# Reading a nanobody interface on the molybdopterin synthase sulfur carrier subunit

The most distinctive residue at this site is the glycine that ends the target's chain, the second of a Gly-Gly pair with no side chains to offer a binder. The target was the molybdopterin synthase sulfur carrier subunit from a Phycisphaerae bacterium, and the binder was a nanobody (VHH). Nothing here was measured: every structure and every effect on binding was predicted.

Target sequence: MAGDNITCTVLLFAKAAEVFGKRETQLTLPVQSTGNDLFGLLSEQVPEFAQLKCTCAIAVNKTLCSFETPIEDKAVVAILPPVSGG

Starting nanobody: QVQLQQSGGGLVQAGGSLRLSCAASGRTDDIYVTGWFRQAPGKEREFVGGIFWDYDYPTYADSVRGRFTISRDDAKATVYLQMNSLKPEDTAVYYCATDYDYDREPDSGEYDIWGQGTQVTVSS

Folding the sequences together gives this model.
């Protein structure tokens, strides 16, 4: 239970990297954690990051997905800046 | 070590459409972003839009939003700029550019590699 974790690599693109202060970081999360949980953990490290959630997209292993999608162990998760309206 | 070859362009009437192509060759792995820029005579070069390559995730300048679409063909290592509802104000030389740097903002003019440019002329 407490020892069941995943590790993922988070890539932070463009504005997301600027706000967070890094373009790449490693995170350890409980199994079945989602993009919501991942984003929450980033926002605990850098509070200003929380403002980006409503505007950023998330991709897991290069596939765009919802913030409710569970993250697999060793996934590469990208936080992508918003697309202007079209 | 990547080269960009642009094609498409030309003369079109206002309201018309054109598709520009930007084909990458050489080292095409790890391309992070491809951007489109344009420069009208006597004006500064301006951002049109860009695409985060591996994520097929486009972004656009406000002046072209809803009219232009950026896409890619991974098999051909090519990025397209589909321009619809063209206006005389869209007349410019259009450039594509690419960069490997993950923190490159798409609208930055500091890309590493640039294409040769393609003239687009929109008549009234």
């Amino acid at each position: 239970m407490a020892g069941d974790n995943i590790t993922c690599t988070v890539l932070l693109f463009a504005k997301a990297a600027e706000v967070f202060g890094k373009r790449e970081t490693q995170l350890t999360l409980p199994v079945q954690s989602t993009g919501n949980d991942l984003f929450g953990l980033l926002s605990e490290q850098v509070p200003e990051f929380a403002q980006l959630k409503c505007t950023c997209a998330i991709a897991v292993n290069k596939t765009l997905c919802s913030f409710e999608t569970p993250i697999e162990d060793k996934a590469v998760v990208a936080i992508l800046p918003p697309v202007s309206g079209g | 070590q990547v080269q960009l070859q642009q094609s498409g362009g030309g003369l079109v009437q206002a309201g018309g459409s054109l598709r520009l192509s930007c084909a990458a060759s050489g080292r095409t792995d790890d391309i992070y972003v491809t951007g489109w820029f344009r420069q009208a005579p006597g004006k500064e070069r301006e951002f049109v839009g860009g695409i985060f390559w591996d994520y097929d995730y486009p972004t656009y300048a406000d002046s072209v939003r809803g009219r232009f679409t950026i896409s890619r063909d991974d098999a051909k290592a090519t990025v397209y700029l589909q321009m619809n509802s063209l206006k005389p104000e869209d007349t410019a030389v259009y450039y594509c550019a690419t960069d490997y740097d993950y923190d490159r903002e798409p609208d930055s003019g500091e890309y590493d590699i640039w294409g040769q440019g393609t003239q687009v002329t929109v008549s009234s």

Numbering runs sequentially along each chain and follows no antibody scheme. A script chose the swaps and applied them to the best design so far, which I call the baseline. Swapped residues always belong to the binder.

## Side chains in CDR2 and CDR3

Trial 1 swapped Tyr57 to Met in CDR2. The starting nanobody had no reliable placement on the target, so the tyrosine had no contacts to assign. Here was the call: predicted binding was down. The variant could not be placed reliably either, which left the loss unexplained.

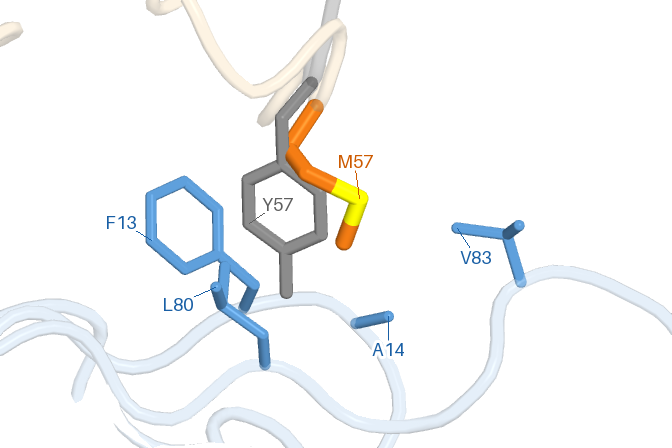
Tyr57 to Met near target Phe13, Ala14, Leu80 and Val83, with the old binder laid onto the new pose, the old side chain gray, the new one orange and target residues blue. Dashes in these pictures mark polar contacts in a single prediction; the text follows the consensus of the predictions, so the two can differ.

Trial 2 combined Tyr55 to Asp in CDR2 with Glu105 to Lys in CDR3, again with no trustworthy starting contacts. The computed call on the pair: worse. The pose stayed uncertain, and neither swap could be blamed separately.

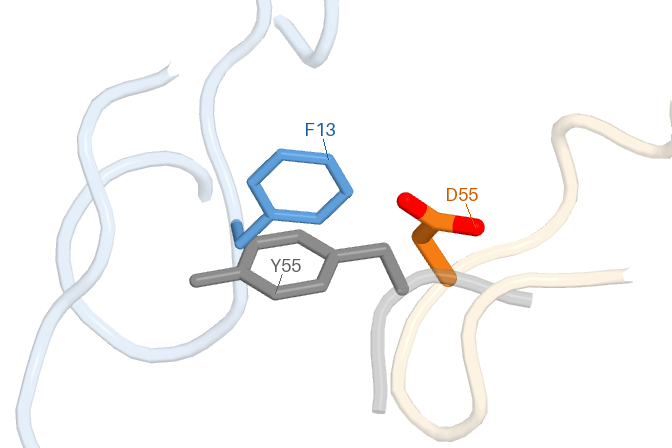
Tyr55 to Asp beside target Phe13, with the old binder overlaid on the new pose.

Trial 3 changed Asp103 to Pro in CDR3, still on the unplaced starting design. What the swap did, basically, was boost predicted binding by a lot, and it became the baseline. The nanobody now had a credible pose, although Pro103 only grazed target Leu12 and Arg23. Proline restricts the backbone, so it may have helped by shaping the loop, since such faint contacts explain little.

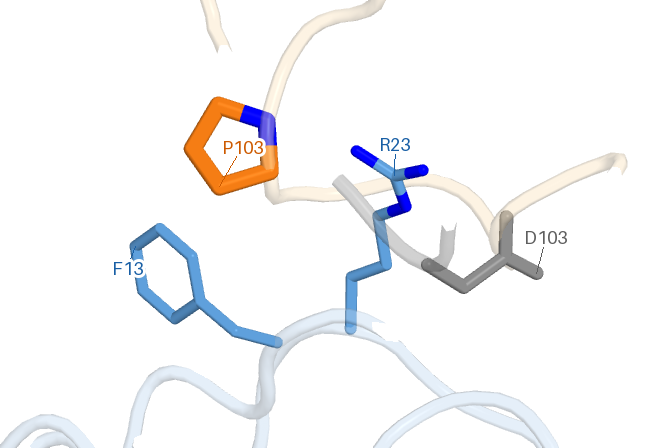
Asp103 to Pro with target Phe13 and Arg23, the old binder superimposed on the new pose.

## The strand surface around target Phe13 and Leu80

Trial 4 swapped Phe52 to Tyr in CDR2. The phenylalanine lay against target Phe13, Ala14, Leu80 and Val83. The outcome for modelled engagement of the target was an improvement, and Tyr52 was carried forward.

The tyrosine touched target Phe13, Leu80, Pro81 and Val83 and hydrogen-bonded to the backbone of Pro81. Elsewhere, binder Asp54 lost its salt bridge to target Lys62. The likely advantage was that a ring stayed on the hydrophobic patch while the added hydroxyl found a polar partner at its edge.

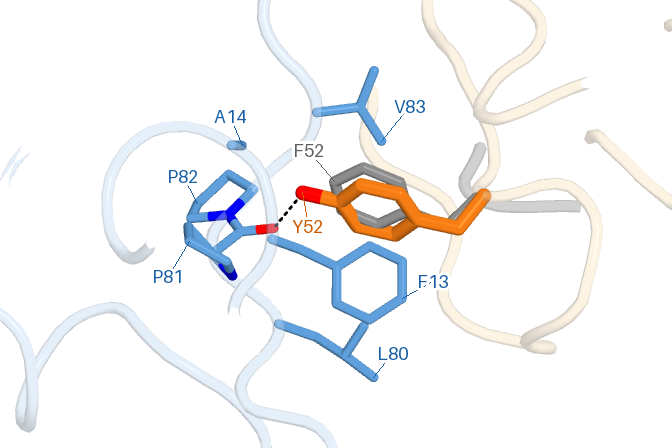
Phe52 to Tyr among target Phe13, Leu80, Pro81 and Val83.

Trial 5 changed Tyr55 to Arg. In the baseline, this tyrosine rested on target Phe13, Ala59, Lys62, Ala78 and Leu80. The swap was worth a look, because it severely impaired predicted binding. The nanobody took a different pose, with Arg55 against target Phe13 and Arg23 and hydrogen-bonded to the backbone of Leu12 and Arg23. Those bonds probably could not repay leaving a largely nonpolar surface and putting one positive charge beside another.

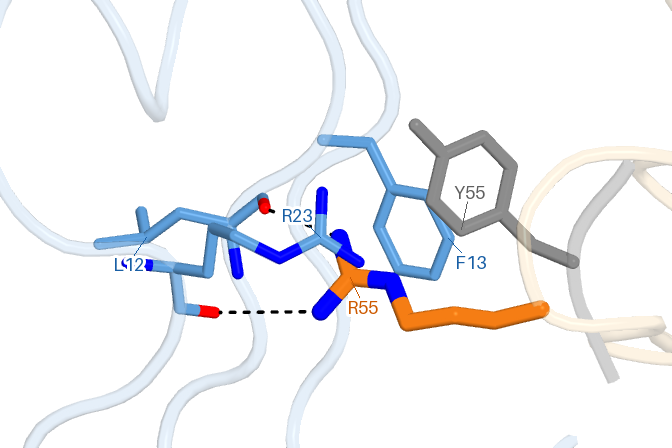
Tyr55 to Arg near target Leu12, Phe13 and Arg23, with the old binder overlaid on the new pose.

Trial 6 paired Tyr55 to Trp with Tyr102 to Glu in CDR3. Tyr55 occupied the patch just described, and Tyr102 made a backbone hydrogen bond to target Arg23. Here was the call: computed binding was down.

Trp55 kept most of the tyrosine's partners but missed target Ala59, while Glu102 retained the backbone bond. Binder Thr59 also lost its packing against target Val83. The larger ring may have fitted less neatly, but its effect could not be separated from that of the new charge.

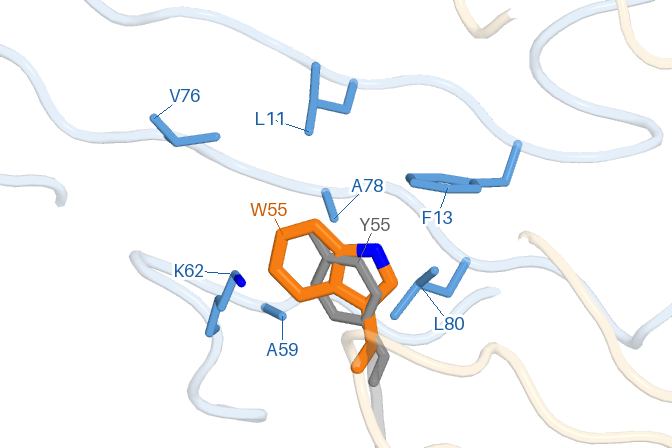
Tyr55 to Trp among target Phe13, Ala59, Lys62, Ala78 and Leu80.

Trial 7 swapped Tyr52 to Ile, at the ring that met target Phe13, Leu80 and Val83 and bonded to Pro81. The predicted call: far worse. No dependable pose remained. Hydrophobic character alone seemed insufficient here, perhaps because a short, branched side chain has neither the flat face nor the reach of tyrosine.

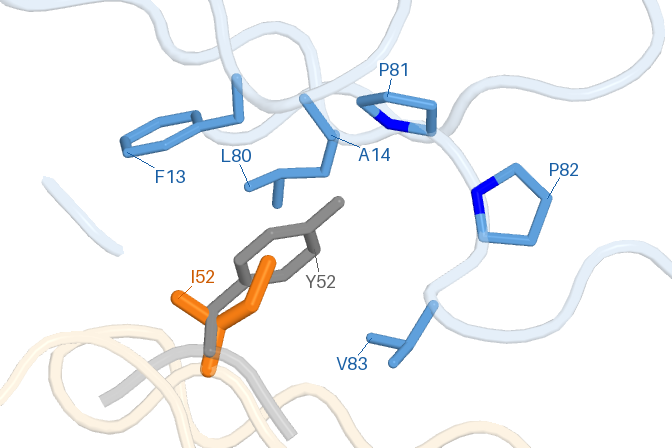
Tyr52 to Ile with target Phe13, Leu80, Pro81 and Val83.

## Along the target's C-terminal tail

Trial 8 changed Tyr111 to Asp in CDR3. The tyrosine lay against target Gly85 and hydrogen-bonded to the backbone of Ser84. What this did, basically, was reduce predicted binding.

Asp111 made no lasting contact. Binder Tyr100 picked up packing and a hydrogen bond at target Ser84, and binder Asp54 regained its salt bridge to target Lys62, but binder Thr59 stopped packing against target Val83. Glycine leaves its backbone open to a flat ring, and aspartate probably could not provide that cover.

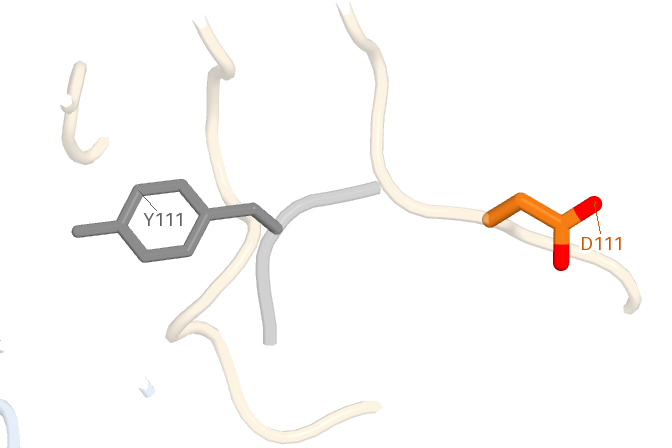
Tyr111 to Asp, with the old binder laid onto the new pose and no target residue near enough to draw.

Trial 9 swapped Thr59 to Ile in CDR2. The threonine touched target Pro82 and Val83 and hydrogen-bonded to the Val83 backbone. The outcome for modelled engagement was a large loss.

Ile59 kept only the packing against target Val83, and the pose shifted. Binder Tyr32, Val33 and Phe37 lost their respective interactions with target Ala14, Val83 and Gly85. Target Arg23 gained a salt bridge from binder Asp101 and packing from Pro103, while binder Glu105 came near the like-charged target Glu18. Isoleucine is branched like threonine but has no hydroxyl, which made the missing hydrogen bond a plausible cause.

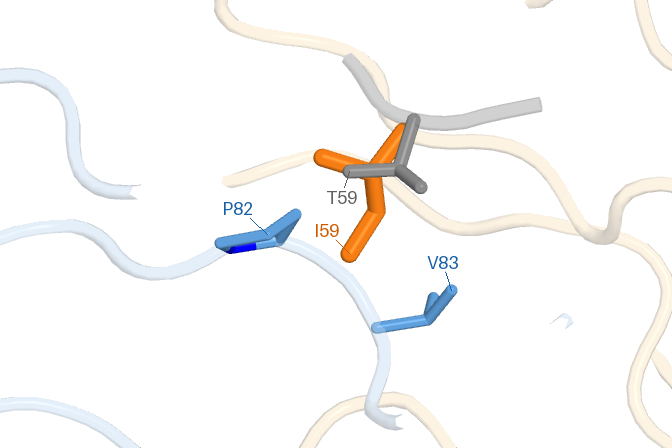
Thr59 to Ile beside target Pro82 and Val83.

Trial 10 changed Tyr52 to Glu, where the ring spanned target Phe13, Leu80, Pro81 and Val83. It was worth a look, because it sharply weakened predicted binding. Glu52 reached only target Leu80 and Val83 and made no bond to Pro81, and binder Tyr32 lost its hydrogen bond to target Ala14. A carboxylate is costly to pull out of water, and this nonpolar patch probably offered little in return.

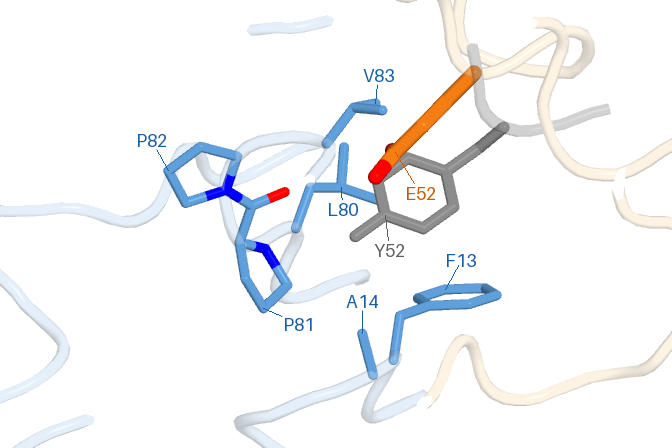
Tyr52 to Glu among target Phe13, Ala14, Leu80, Pro81 and Val83.

## The edge by target Glu18 and Arg23

Trial 11 made two CDR3 swaps, Pro103 to Asp and Pro106 to Asp. Pro103 only brushed target Arg23, and Pro106 sat against target Ala17. Here was the call: predicted binding was up. Both swaps entered the baseline, which returned position 103 to its starting residue.

Asp103 made a backbone hydrogen bond to target Arg23. Asp106 sat close to target Glu18, a like-charge pairing that does not explain a gain. With Tyr52 in place, the loop may have profited from more freedom, but neither swap was tested alone on this baseline.

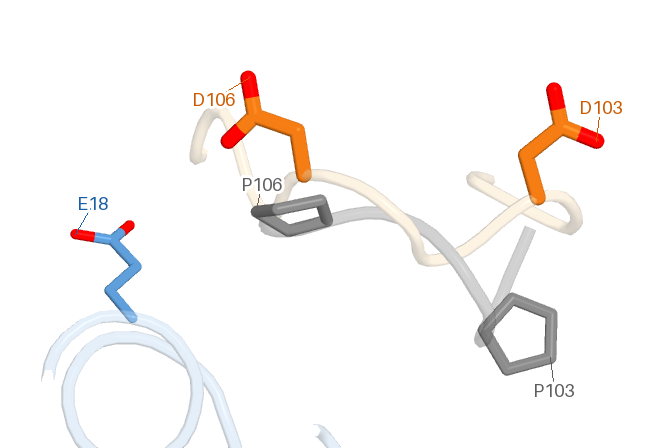
Pro106 to Asp and Pro103 to Asp with target Glu18, the old binder superimposed on the new pose.

## Where the loops meet the tail and strands

Trial 12 swapped Thr59 to Trp, at the residue that touched target Pro82 and Val83 and bonded to the latter's backbone. The computed call: far worse. Trp59 still contacted both residues, but the hydrogen bond was gone. As with isoleucine, this suggested that extra nonpolar bulk could not replace a small, well-placed hydroxyl.

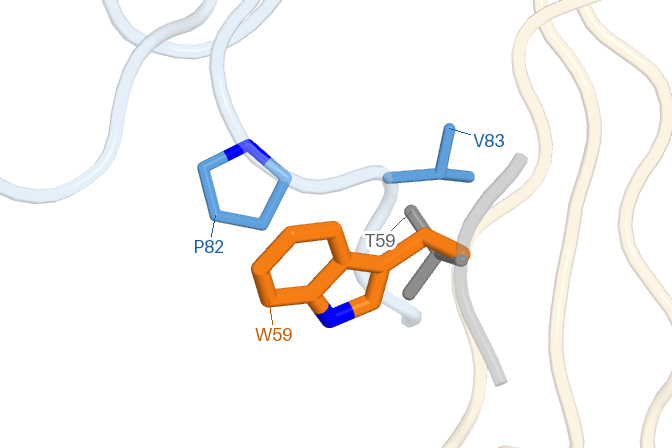
Thr59 to Trp beside target Pro82 and Val83.

Trial 13 changed Tyr55 to Ile, where the tyrosine covered target Phe13, Ala59, Lys62, Ala78 and Leu80. What it did, basically, was cut predicted binding steeply. Of those partners, Ile55 kept only Phe13 and Leu80. It was probably too short to span the patch.

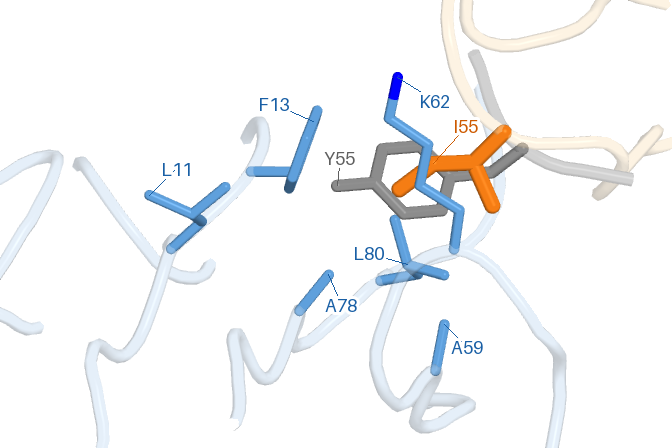
Tyr55 to Ile among target Phe13, Ala59, Lys62, Ala78 and Leu80.

Trial 14 swapped Gly50 to Met in CDR2. The glycine made only glancing contact with target Val83. The outcome for modelled engagement was a heavy loss.

Met50 pressed against target Pro82 and the pose moved, taking binder Tyr52 off target Phe13 and Val83. Binder Tyr32 traded its hydrogen bond to target Ala14 for one to Pro81 and gained packing against Ala14 and Val83. Glycine's contribution was probably the room it left for the tail.

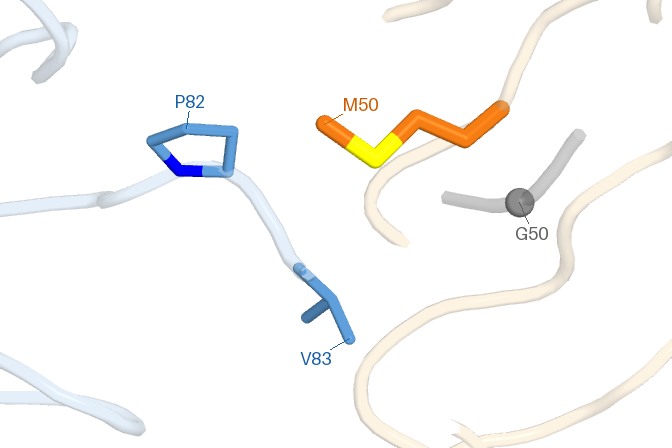
Gly50 to Met next to target Pro82 and Val83.

Trial 15 changed Gly109 to Ser in CDR3, at a residue that skimmed target Gly85 and Gly86. This was worth a look, because it hardly moved predicted binding, and the baseline kept glycine. Ser109 made similarly faint contact with target Ser84 and Gly86. There seemed to be space for a small side chain, but little for it to do.

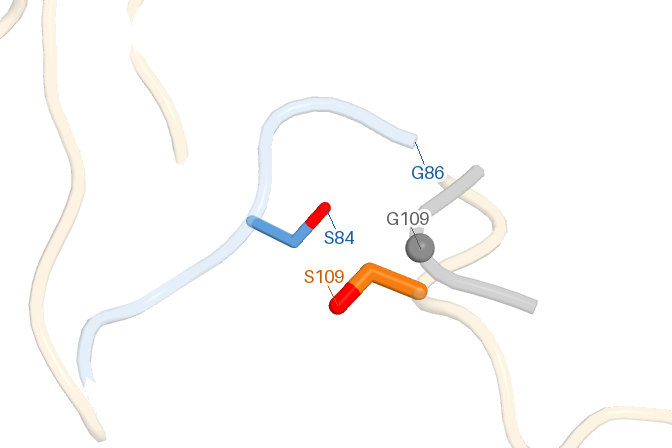
Gly109 to Ser near target Ser84 and Gly86.

Trial 16 swapped Tyr55 to Glu, again at the ring lying across target Phe13, Leu80 and their neighbors. Here was the call: predicted binding was far down.

Glu55 touched target Phe13 and formed a salt bridge with Arg23 in a shifted pose. Binder Tyr57 left target Ala57, Leu64 and Leu80 for Leu11, while binder Tyr32 and Phe47 picked up target Ala14 and Leu64, respectively. The new interactions apparently did not make up for the disrupted aromatic packing.

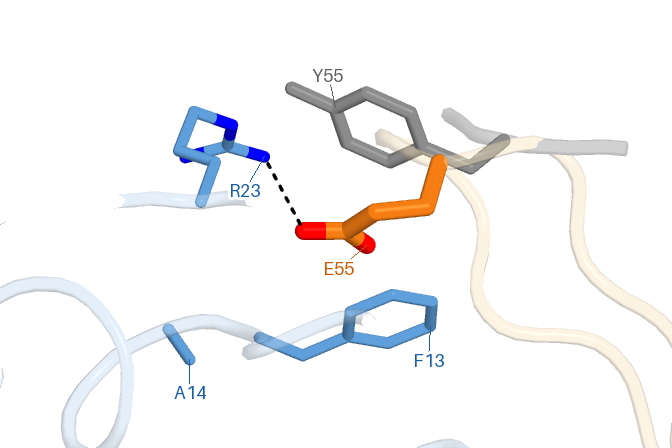
Tyr55 to Glu with target Phe13, Ala14 and Arg23, the old binder overlaid on the new pose.

Trial 17 combined Tyr52 to Leu with Asp54 to Val in CDR2. Tyr52 held its usual contacts with target Phe13, Leu80, Pro81 and Val83, whereas Asp54 scarcely reached target Lys62. The computed call on the pair: far worse. The nanobody could no longer be placed with confidence. That fitted the earlier results of removing the ring at position 52, although Val54 may have contributed.

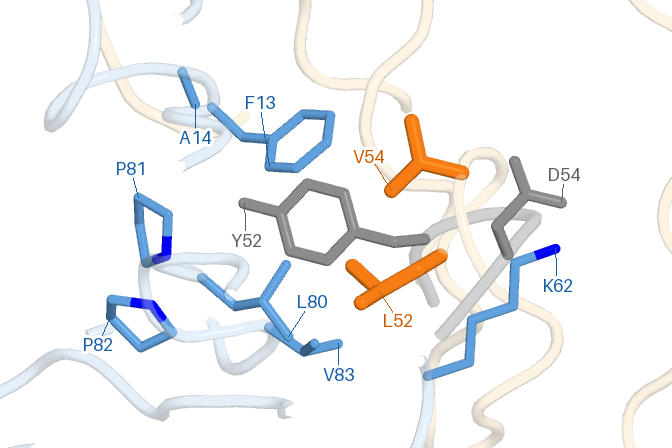
Tyr52 to Leu and Asp54 to Val with target Phe13, Lys62, Leu80, Pro81 and Val83.

Trial 18 changed Tyr57 to Phe. The tyrosine lay against target Ala57, Leu64 and Leu80. What the swap did, basically, was leave predicted binding about where it was, so it was not kept. Phe57 had the same partners, suggesting that the ring did the work and the hydroxyl was dispensable.

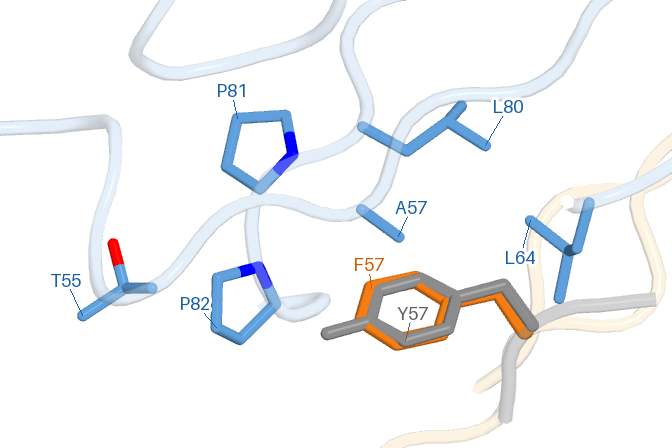
Tyr57 to Phe among target Ala57, Leu64 and Leu80.

Trial 19 swapped Asp107 to Tyr in CDR3, where the aspartate rested against target Ala14. The outcome for modelled engagement was essentially no change, and the baseline stood. Tyr107 touched the same alanine, and binder Asp101 gained a salt bridge to target Arg23. The ring found no additional partner, which may be why it brought no benefit.

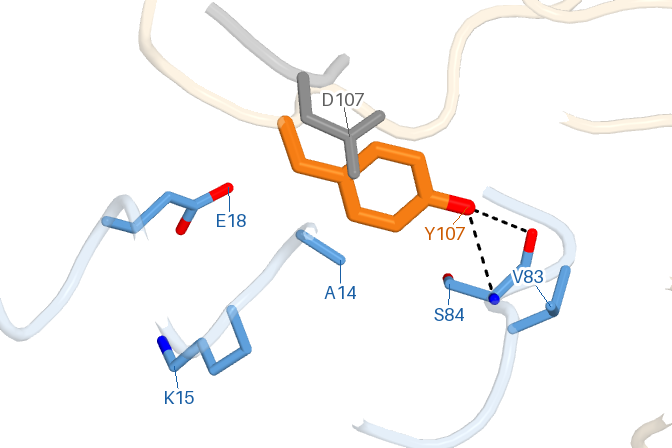
Asp107 to Tyr near target Ala14, Lys15, Glu18, Val83 and Ser84.

## The interface as a whole

The best design was the one from trial 11, with a confidently modelled interface and far better predicted binding than the start. Its net changes were Phe52 to Tyr and Pro106 to Asp, since the proline at position 103 came and went.

Final nanobody: QVQLQQSGGGLVQAGGSLRLSCAASGRTDDIYVTGWFRQAPGKEREFVGGIYWDYDYPTYADSVRGRFTISRDDAKATVYLQMNSLKPEDTAVYYCATDYDYDREDDSGEYDIWGQGTQVTVSS

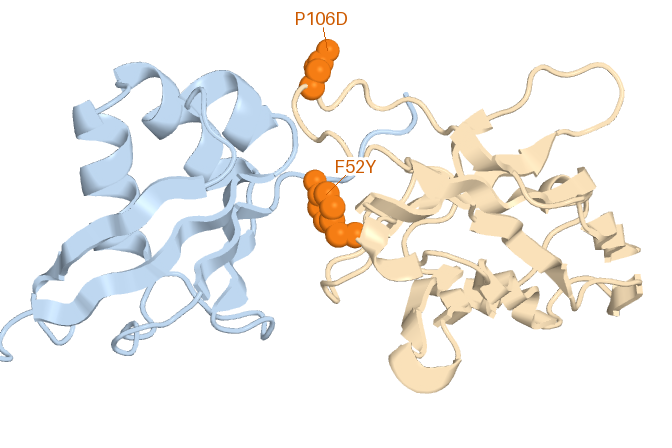
The whole final complex, with the target pale blue, the binder pale orange and the side chains that differ from the start as orange spheres.

The predictions favored a set of CDR2 aromatics over the nonpolar surface around target Phe13 and Leu80. Binder position 52 did best with tyrosine, which combined ring packing with a hydrogen bond to target Pro81. Position 55 also favored tyrosine, while position 57 accepted either tyrosine or phenylalanine.

Along the target's tail, they favored hydrogen bonds to its backbone from binder Thr59 and Tyr111, with Gly50 leaving room. Framework Phe37 and Phe47 also lined the tail but were never swapped. At the edges, binder position 107 tolerated tyrosine and 109 tolerated serine, and the aspartates at 103 and 106 were supported only as a pair.

By these predictions, the things to avoid were charged or aliphatic side chains at binder positions 52 and 55, larger nonpolar residues at 59, bulk at 50, and an acid in place of the ring at 111.